# Nanobody substitutions against a YCII-related domain

The nanobody covers a helical face and a neighbouring strand of its target, a YCII-related domain-containing protein from Actinomycetes (the sequence may represent a single domain). All structures and binding effects here are computed, not measured.

Target sequence: MFLITLTYVAPLETIDSLRAAHYDNPDGVFAKGLVRLAGPLVPRTGGLIVAEGERAEIEAAVATDPFVTSGAATVQITEFTATRNEFVGRAG

Starting nanobody: QVQLQESGGGLVQAGGSLRLSCTTSGFTSRTLESSWFRQAPGEEREFVGAIRDSDDSTDYADSVKGRFTISRDNAKNTFYLQMNSLKTEDTAVYYCAKLGADVNGNTIIMIHYWGQGTQVTVSS

Folding the sequences together gives this model.
């Protein structure tokens, strides 16, 4: 499991202009089906993504993110072991 | 001590060409991408183009496609921006950048390291 932490370093107007590309990125974590939970921080200073996959796969996908490649955000990727998962899958 | 230094900026007439260089040193962790950005007065910094360090694949902003080319010379720790068919709207401070992938324990940090900038002025 990976915690992907985005920290915005561009104005929210720039972040908003990139948001569609961030979610629709064909090489990104969303299109590859790796994401388990995601959303913006409160307040909107960044975002969090919880993802599952191999470290190399997660790293490669995140490196293509338009927020990252544009320089609009910095990213931290932290691996952790999910010893508890209390979310009941809606499909499963 | 990561350092990036641009060179080759200056004044050029519209339709002309200019080649920018970015010399890098001090990287101890791997890098993912070498890139160019630009910023005109009163505007946000915009992406110009990038070359991926792993396979030399390139990507360019639509406004510069077909006119600008990025290349690398790894023996000199240098990458370049060849700018052809310059327009007055290309006038900006140009920044080179490297996207680093620094490892700190169980965390990977992806952040750009920036040069100081070089002025490019395109006159009509």
């Amino acid at each position: 499991m990976f915690l992907i932490t985005l920290t915005y370093v561009a104005p929210l107007e720039t972040i908003d202009s990139l948001r569609a590309a961030h979610y629709d990125n064909p090489d990104g974590v969303f299109a590859k089906g790796l994401v388990r939970l995601a959303g913006p921080l409160v307040p909107r200073t960044g975002g969090l993504i919880v993802a599952e996959g191999e470290r190399a796969e997660i790293e490669a996908a995140v490196a293509t993110d338009p927020f990252v490649t544009s320089g609009a955000a910095t990213v931290q990727i932290t691996e952790f072991t999910a010893t508890r998962n209390e979310f009941v899958g809606r499909a499963g | 001590q990561v350092q990036l230094q641009e060179s080759g900026g200056g004044l050029v007439q519209a339709g002309g060409s200019l080649r920018l260089s970015c010399t890098t040193s001090g990287f101890t962790s791997r890098t993912l991408e070498s890139s160019w950005f630009r910023q005109a007065p009163g505007e946000e910094r915009e992406f110009v183009g990038a070359i991926r360090d792993s396979d030399d694949s390139t990507d360019y902003a639509d406004s510069v496609k077909g006119r600008f080319t990025i290349s690398r010379d790894n023996a000199k720790n240098t990458f370049y921006l060849q700018m052809n068919s310059l327009k007055t709207e290309d006038t900006a401070v140009y920044y080179c950048a490297k996207l680093g992938a620094d490892v700190n324990g169980n965390t990977i940090i992806m952040i750009h390291y920036w040069g100081q900038g070089t002025q490019v002025t395109v006159s009509s």

Numbering is sequential along each chain, not by an antibody scheme, and residues belong to the nanobody unless marked as the target's.

At the start, I108 and M110 in CDR3 make backbone hydrogen bonds with target strand residues I77 and V75. M110 also reaches target helix residues E59, V62 and A63, while R30 in CDR1 forms a salt bridge with target E59.

## Mutant 1: S29L+I109T+M110I

Predicted affinity is about unchanged with S29L+I109T+M110I. Position 29 in CDR1 has no stable contact before or after. In CDR3, T109 settles against target Q76, while I110 keeps its backbone bond but packs only against target V75. The starting design remains the running best.

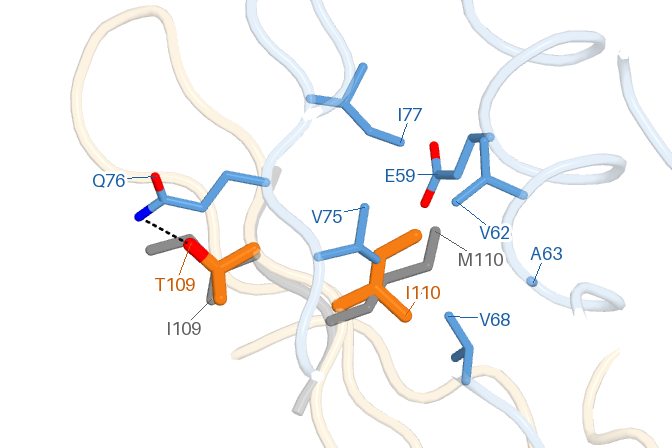
M110I and I109T near target V75, Q76 and I77, with old side chains gray, new ones orange and target residues blue. Throughout, dashed lines are the polar contacts of just the one model drawn; some don't hold up in repeat predictions, and the text doesn't count them.

## Mutant 2: E33T+A101Y+I108M+H112T

The predicted effect of E33T+A101Y+I108M+H112T is strongly negative. Beforehand, I108 bonds to the target strand, H112 in CDR3 rests on target T69, and E33 in CDR1 grazes that residue. The mutant cannot be placed reliably, so its contacts offer no explanation.

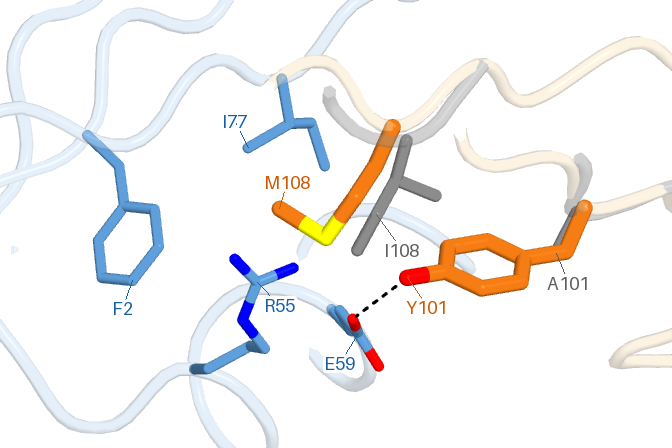
I108M and A101Y with target F2, R55, E59 and I77.

## Mutant 3: I108V+I109T+M110I

I108V+I109T+M110I leaves predicted affinity roughly level and is not kept. The shorter V108 loses target E59, T109 meets target Q76, and I110 lies against target V62 and I77. The backbone bonds survive, perhaps because β-branched residues suit an extended strand.

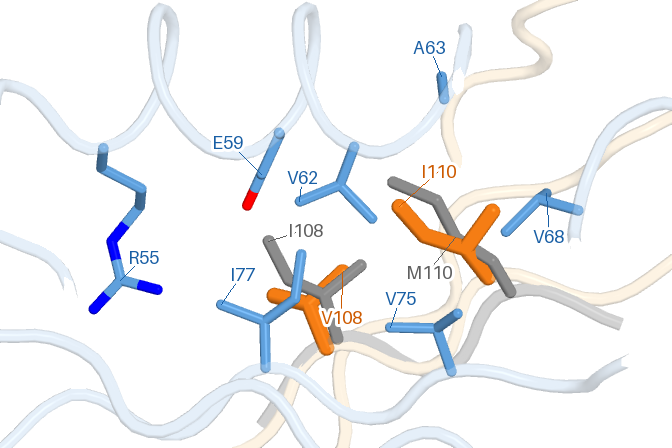
M110I and I108V with target E59, V62, V75 and I77.

## Mutant 4: E33Y+I108V+M110I

With E33Y+I108V+M110I, predicted affinity falls. No dependable pose emerges. Mutant 3 tolerates I108V and M110I, which casts suspicion on the bulky tyrosine replacing E33 near target T69, although I109T is also absent here.

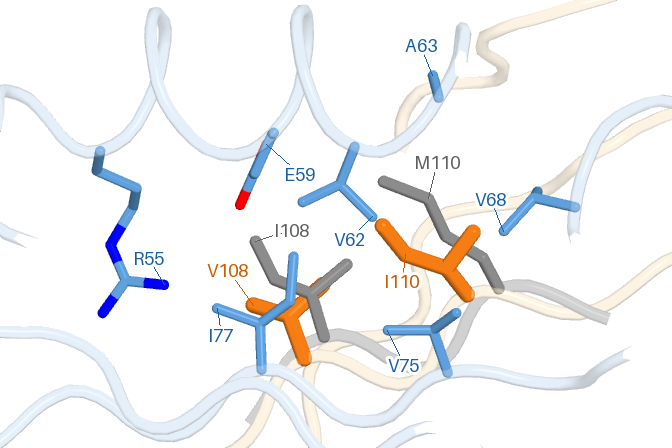
M110I and I108V beside target E59, V62, V75 and I77.

## Mutant 5: R30I+A101N+H112N

R30I+A101N+H112N has a negative predicted effect. Isoleucine cannot reproduce the R30 salt bridge to target E59, and asparagine removes the ring resting on target T69. Either could matter, but the binding geometry is uncertain.

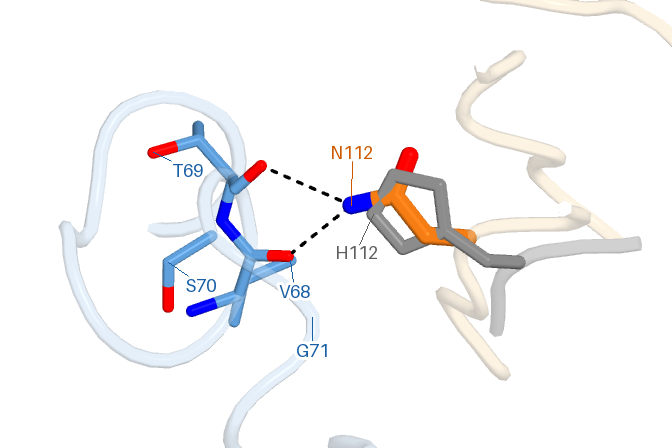
H112N with target V68, T69, S70 and G71.

## Mutant 6: R52K+I109V+M110V+H112I

Predicted affinity falls steeply with R52K+I109V+M110V+H112I. R52 in CDR2 and I109 only brush the target beforehand, whereas M110 spans its helix and strand. Valine may be too short for that role, though the unresolved pose leaves this untested.

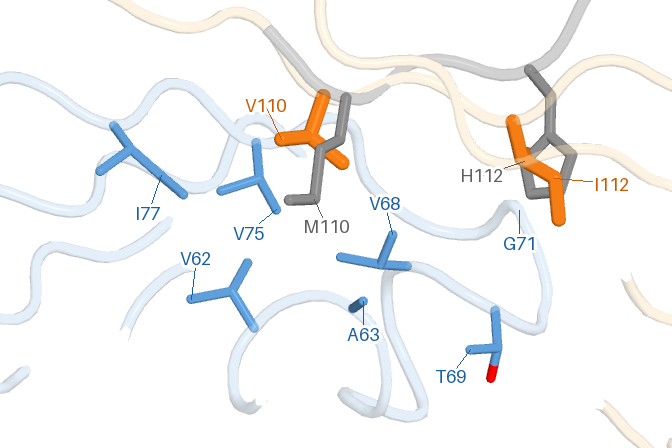
M110V and H112I with target V62, T69, V75 and I77.

## Mutant 7: L32F+T107L+I108N+M110Y

For L32F+T107L+I108N+M110Y, the predicted effect is strongly negative. L32 in CDR1 originally just skims target A63. In CDR3, leucine removes the hydroxyl of T107, a residue that hydrogen-bonds to target T78, and polar groups enter packing positions 108 and 110. Without a trustworthy pose, the cause stays open.

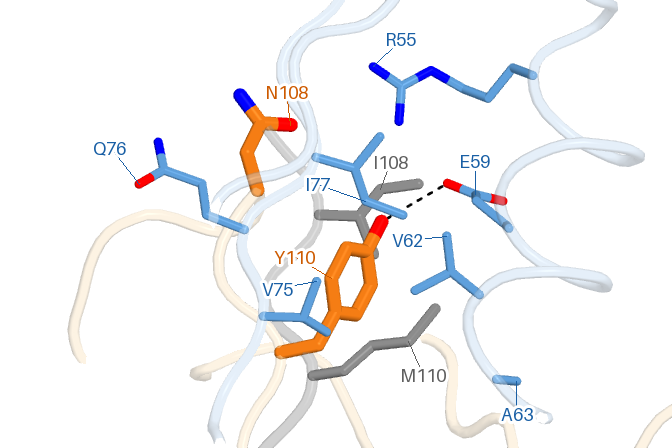
M110Y and I108N with target E59, V62, V75 and I77.

## Mutant 8: L32Y

Predicted affinity rises sharply with L32Y. Where leucine hardly reaches target A63, tyrosine packs against target E59 and A63 and hydrogen-bonds to E59. Its ring plausibly covers the small alanine while its hydroxyl suits the acid.

Elsewhere, E33 settles onto target T69 and R52 gains a salt bridge with target D27, while I111 leaves target T74. The gain belongs to this lone substitution, and the mutant becomes the running best.

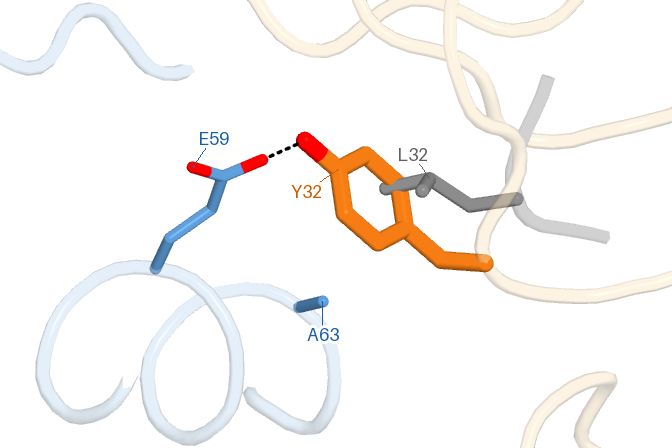
L32Y with target E59 and A63.

## Mutant 9: R52K+N104R+M110F

R52K+N104R+M110F brings a large fall in predicted affinity. K52 keeps the salt bridge to target D27 but loses arginine's packing against target T64. In CDR3, position 104 still has no lasting contact, and F110 retains methionine's partners while adding target I77. The loss at 52 is a possible cause, but is not isolated.

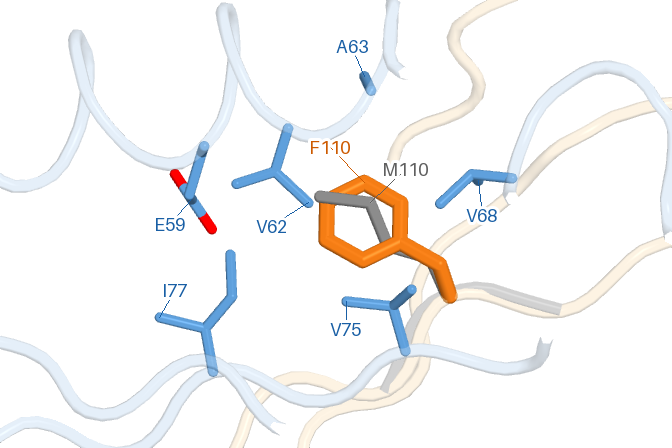
M110F with target V62, A63, V75 and I77.

## Mutant 10: N106S+T107A+I108N+I109L

The predicted effect of N106S+T107A+I108N+I109L is very negative. In the running best, this CDR3 stretch follows target Q76 to E79, with hydrogen bonds from N106, T107 and I108. Rewriting it may disturb the strand pairing, but the mutant's placement is too uncertain to tell.

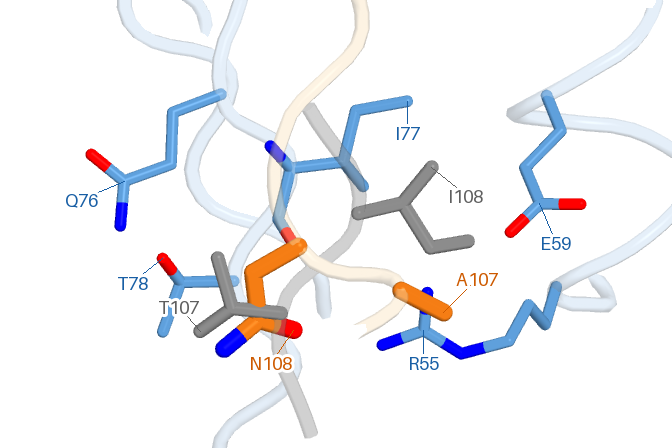
I108N and T107A with target E59, Q76, I77 and T78.

## Mutant 11: S29F+Y32L+E33P+V103T

With S29F+Y32L+E33P+V103T, predicted affinity falls heavily. L32 touches target A63 but loses the hydrogen bond and packing with target E59, and P33 leaves target T69. Positions 29 and 103 stay unengaged, while L99 in CDR3 gains target A63. Given mutant 8, removing the tyrosine probably contributes.

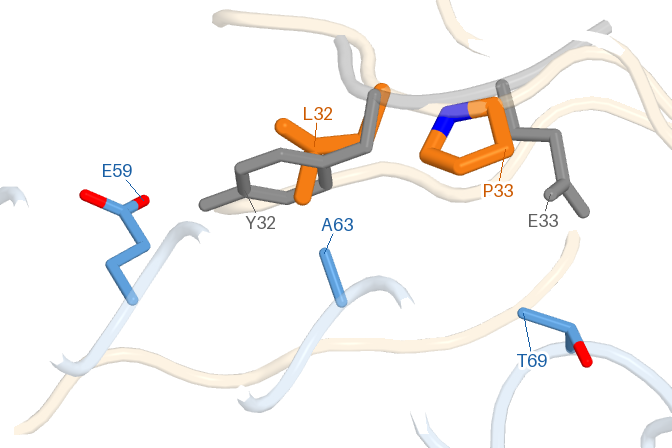
Y32L and E33P with target E59, A63 and T69.

## Mutant 12: E33D+D102L+V103D+M110F

E33D+D102L+V103D+M110F has a positive predicted effect and becomes the running best. In CDR3, D103 forms a salt bridge with target R55 where valine had no stable partner, despite lying near the like charge of target E59. F110 adds target V68 and I77 to methionine's contacts. The shorter D33 only grazes target T69, and position 102 remains unengaged.

Framework F47 gains target T69 and I108 gains packing with target I77, while T107 loses its bond to target T78 and H112 loosens from target T69. The charge pair and fuller hydrophobic packing may drive the gain, but mutant 9 shows that F110 does not guarantee one.

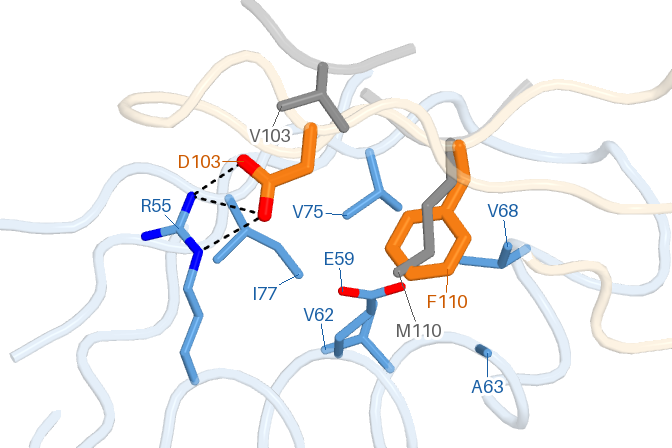
M110F and V103D with target R55, E59, V68 and I77.

## Mutant 13: Y32I+R52T+D103S+F110L

Predicted affinity falls far with Y32I+R52T+D103S+F110L. The substitutions remove the tyrosine bonded to target E59, the charges paired with target D27 and R55, and the ring at 110. These losses may add up, though no credible pose is available to confirm it.

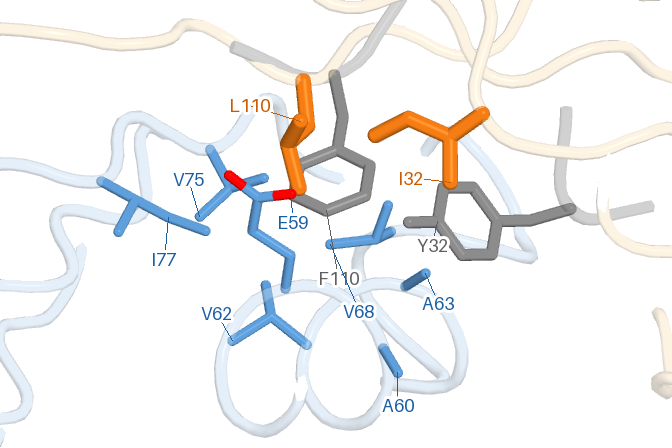
F110L and Y32I with target E59, V62, A63 and V75.

## Mutant 14: G100A+T107Q+H112F

G100A+T107Q+H112F makes predicted affinity rise, and these CDR3 substitutions are carried forward. Q107 keeps threonine's packing against target Q76 and adds hydrogen bonds to target Q76 and T78, plausibly through its longer reach. F112 lies against target G71, which histidine only brushes; glycine leaves room for a flat ring to approach the backbone.

A100 makes no consistent contact, but A101 now meets target E59, while F47 loses target T69. No single substitution can be credited.

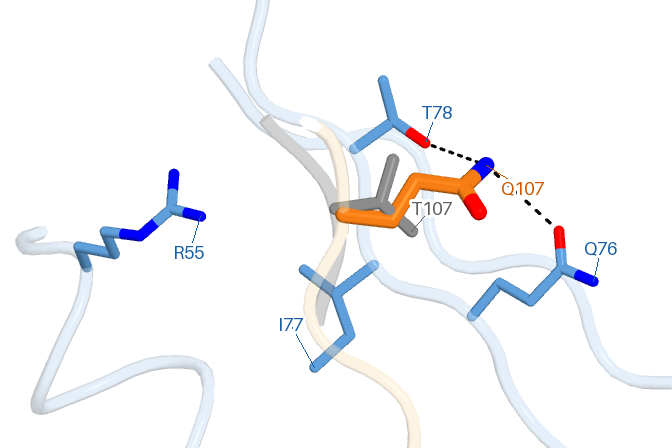
T107Q with target R55, Q76, I77 and T78.

## Mutant 15: R52H+N106H+F110Y

For R52H+N106H+F110Y, the predicted effect is strongly negative. Histidine is shorter than arginine and mostly neutral, so it is a poorer partner for target D27. Y110 brings a hydroxyl to a largely hydrophobic patch, while N106 has little contact to lose. With the pose undetermined, these explanations remain tentative.

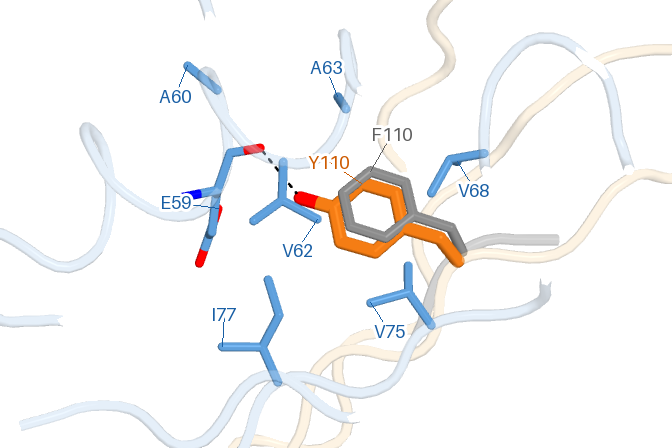
F110Y with target V62, V68, V75 and I77.

## Mutant 16: F112K

Predicted affinity falls sharply with F112K. Lysine still touches target G71 and adds a hydrogen bond to the target T69 backbone, and F110 gains a backbone bond with target V75. However, F47 loses target S70, A101 loses target E59, and Q107 loses its bond to target Q76. The phenyl ring may help seat the wider interface in a way that a flexible, charged chain cannot.

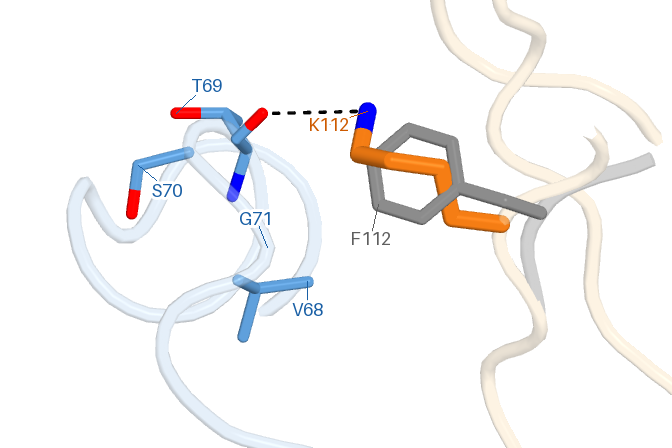
F112K with target V68, T69, S70 and G71.

## Mutant 17: R30F+R52T+F112T

R30F+R52T+F112T has a large negative predicted effect. It removes the arginines paired with target E59 and D27, along with the ring over target G71. Lost charge pairing and packing are plausible causes, but the modelled complex is unreliable.

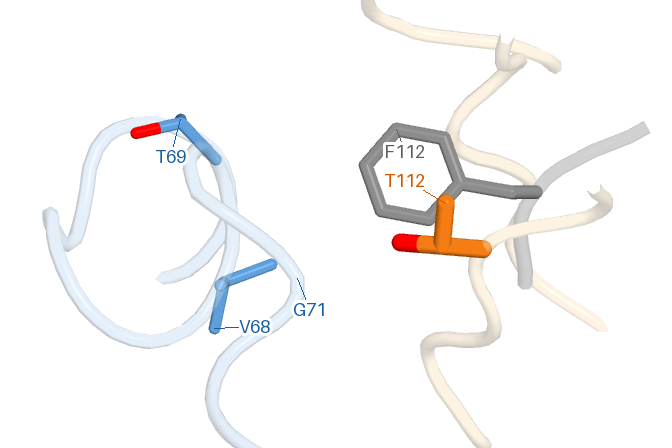
F112T with target V68, T69 and G71.

## Mutant 18: Y32H+R52K+F112I

With Y32H+R52K+F112I, predicted affinity falls steeply. H32 preserves tyrosine's contacts, and K52 still pairs with target D27 but loses target T64. I112 only skims target V68, T69 and G71, while F47 leaves target S70 and L99 gains target A63. Because the polar links survive, poorer packing is the likelier explanation.

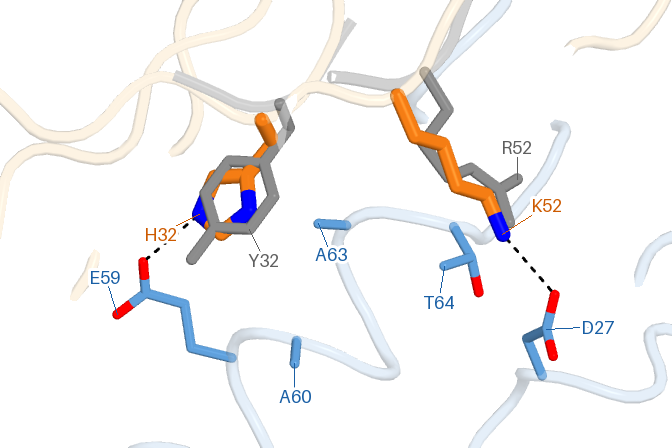
Y32H and R52K with target D27, E59, A63 and T64.

## The final design

Mutant 14 is the overall best, with predicted affinity far above the start and a confidently modelled interface. It carries L32Y+E33D+G100A+D102L+V103D+T107Q+M110F+H112F.

Final sequence: QVQLQESGGGLVQAGGSLRLSCTTSGFTSRTYDSSWFRQAPGEEREFVGAIRDSDDSTDYADSVKGRFTISRDNAKNTFYLQMNSLKTEDTAVYYCAKLAALDNGNQIIFIFYWGQGTQVTVSS

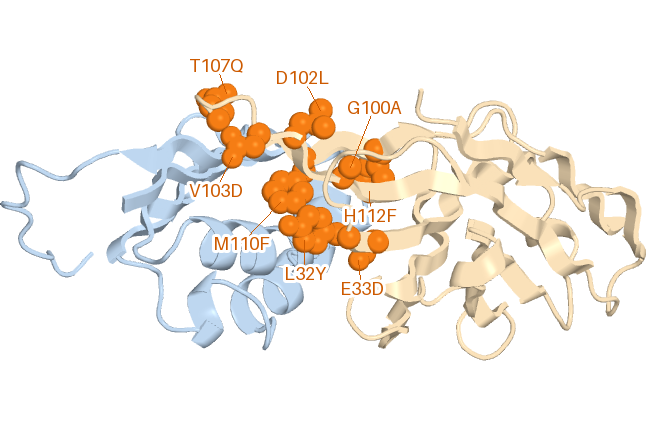
The whole final complex, with the target pale blue, the nanobody pale orange and side chains that differ from the start as orange spheres.

## What this target wants

The predictions favor a CDR3 that pairs with the target strand through the I108 backbone, supported by aromatic side chains. The clearest evidence, from single substitutions, is for tyrosine over leucine at 32, against target E59 and A63, and phenylalanine over lysine at 112, against target G71.

Combined substitutions suggest a hydrophobic residue at 110, such as phenylalanine between the target helix and strand, and glutamine at 107 for target Q76 and T78. They also support complementary charges: R30 for target E59, R52 for target D27 and D103 for target R55.

The predictions disfavor replacing R52, even with lysine, or placing polar groups at 108 and 110, although these changes never appear alone. They also caution against trading packing for a new hydrogen bond, which need not raise predicted affinity.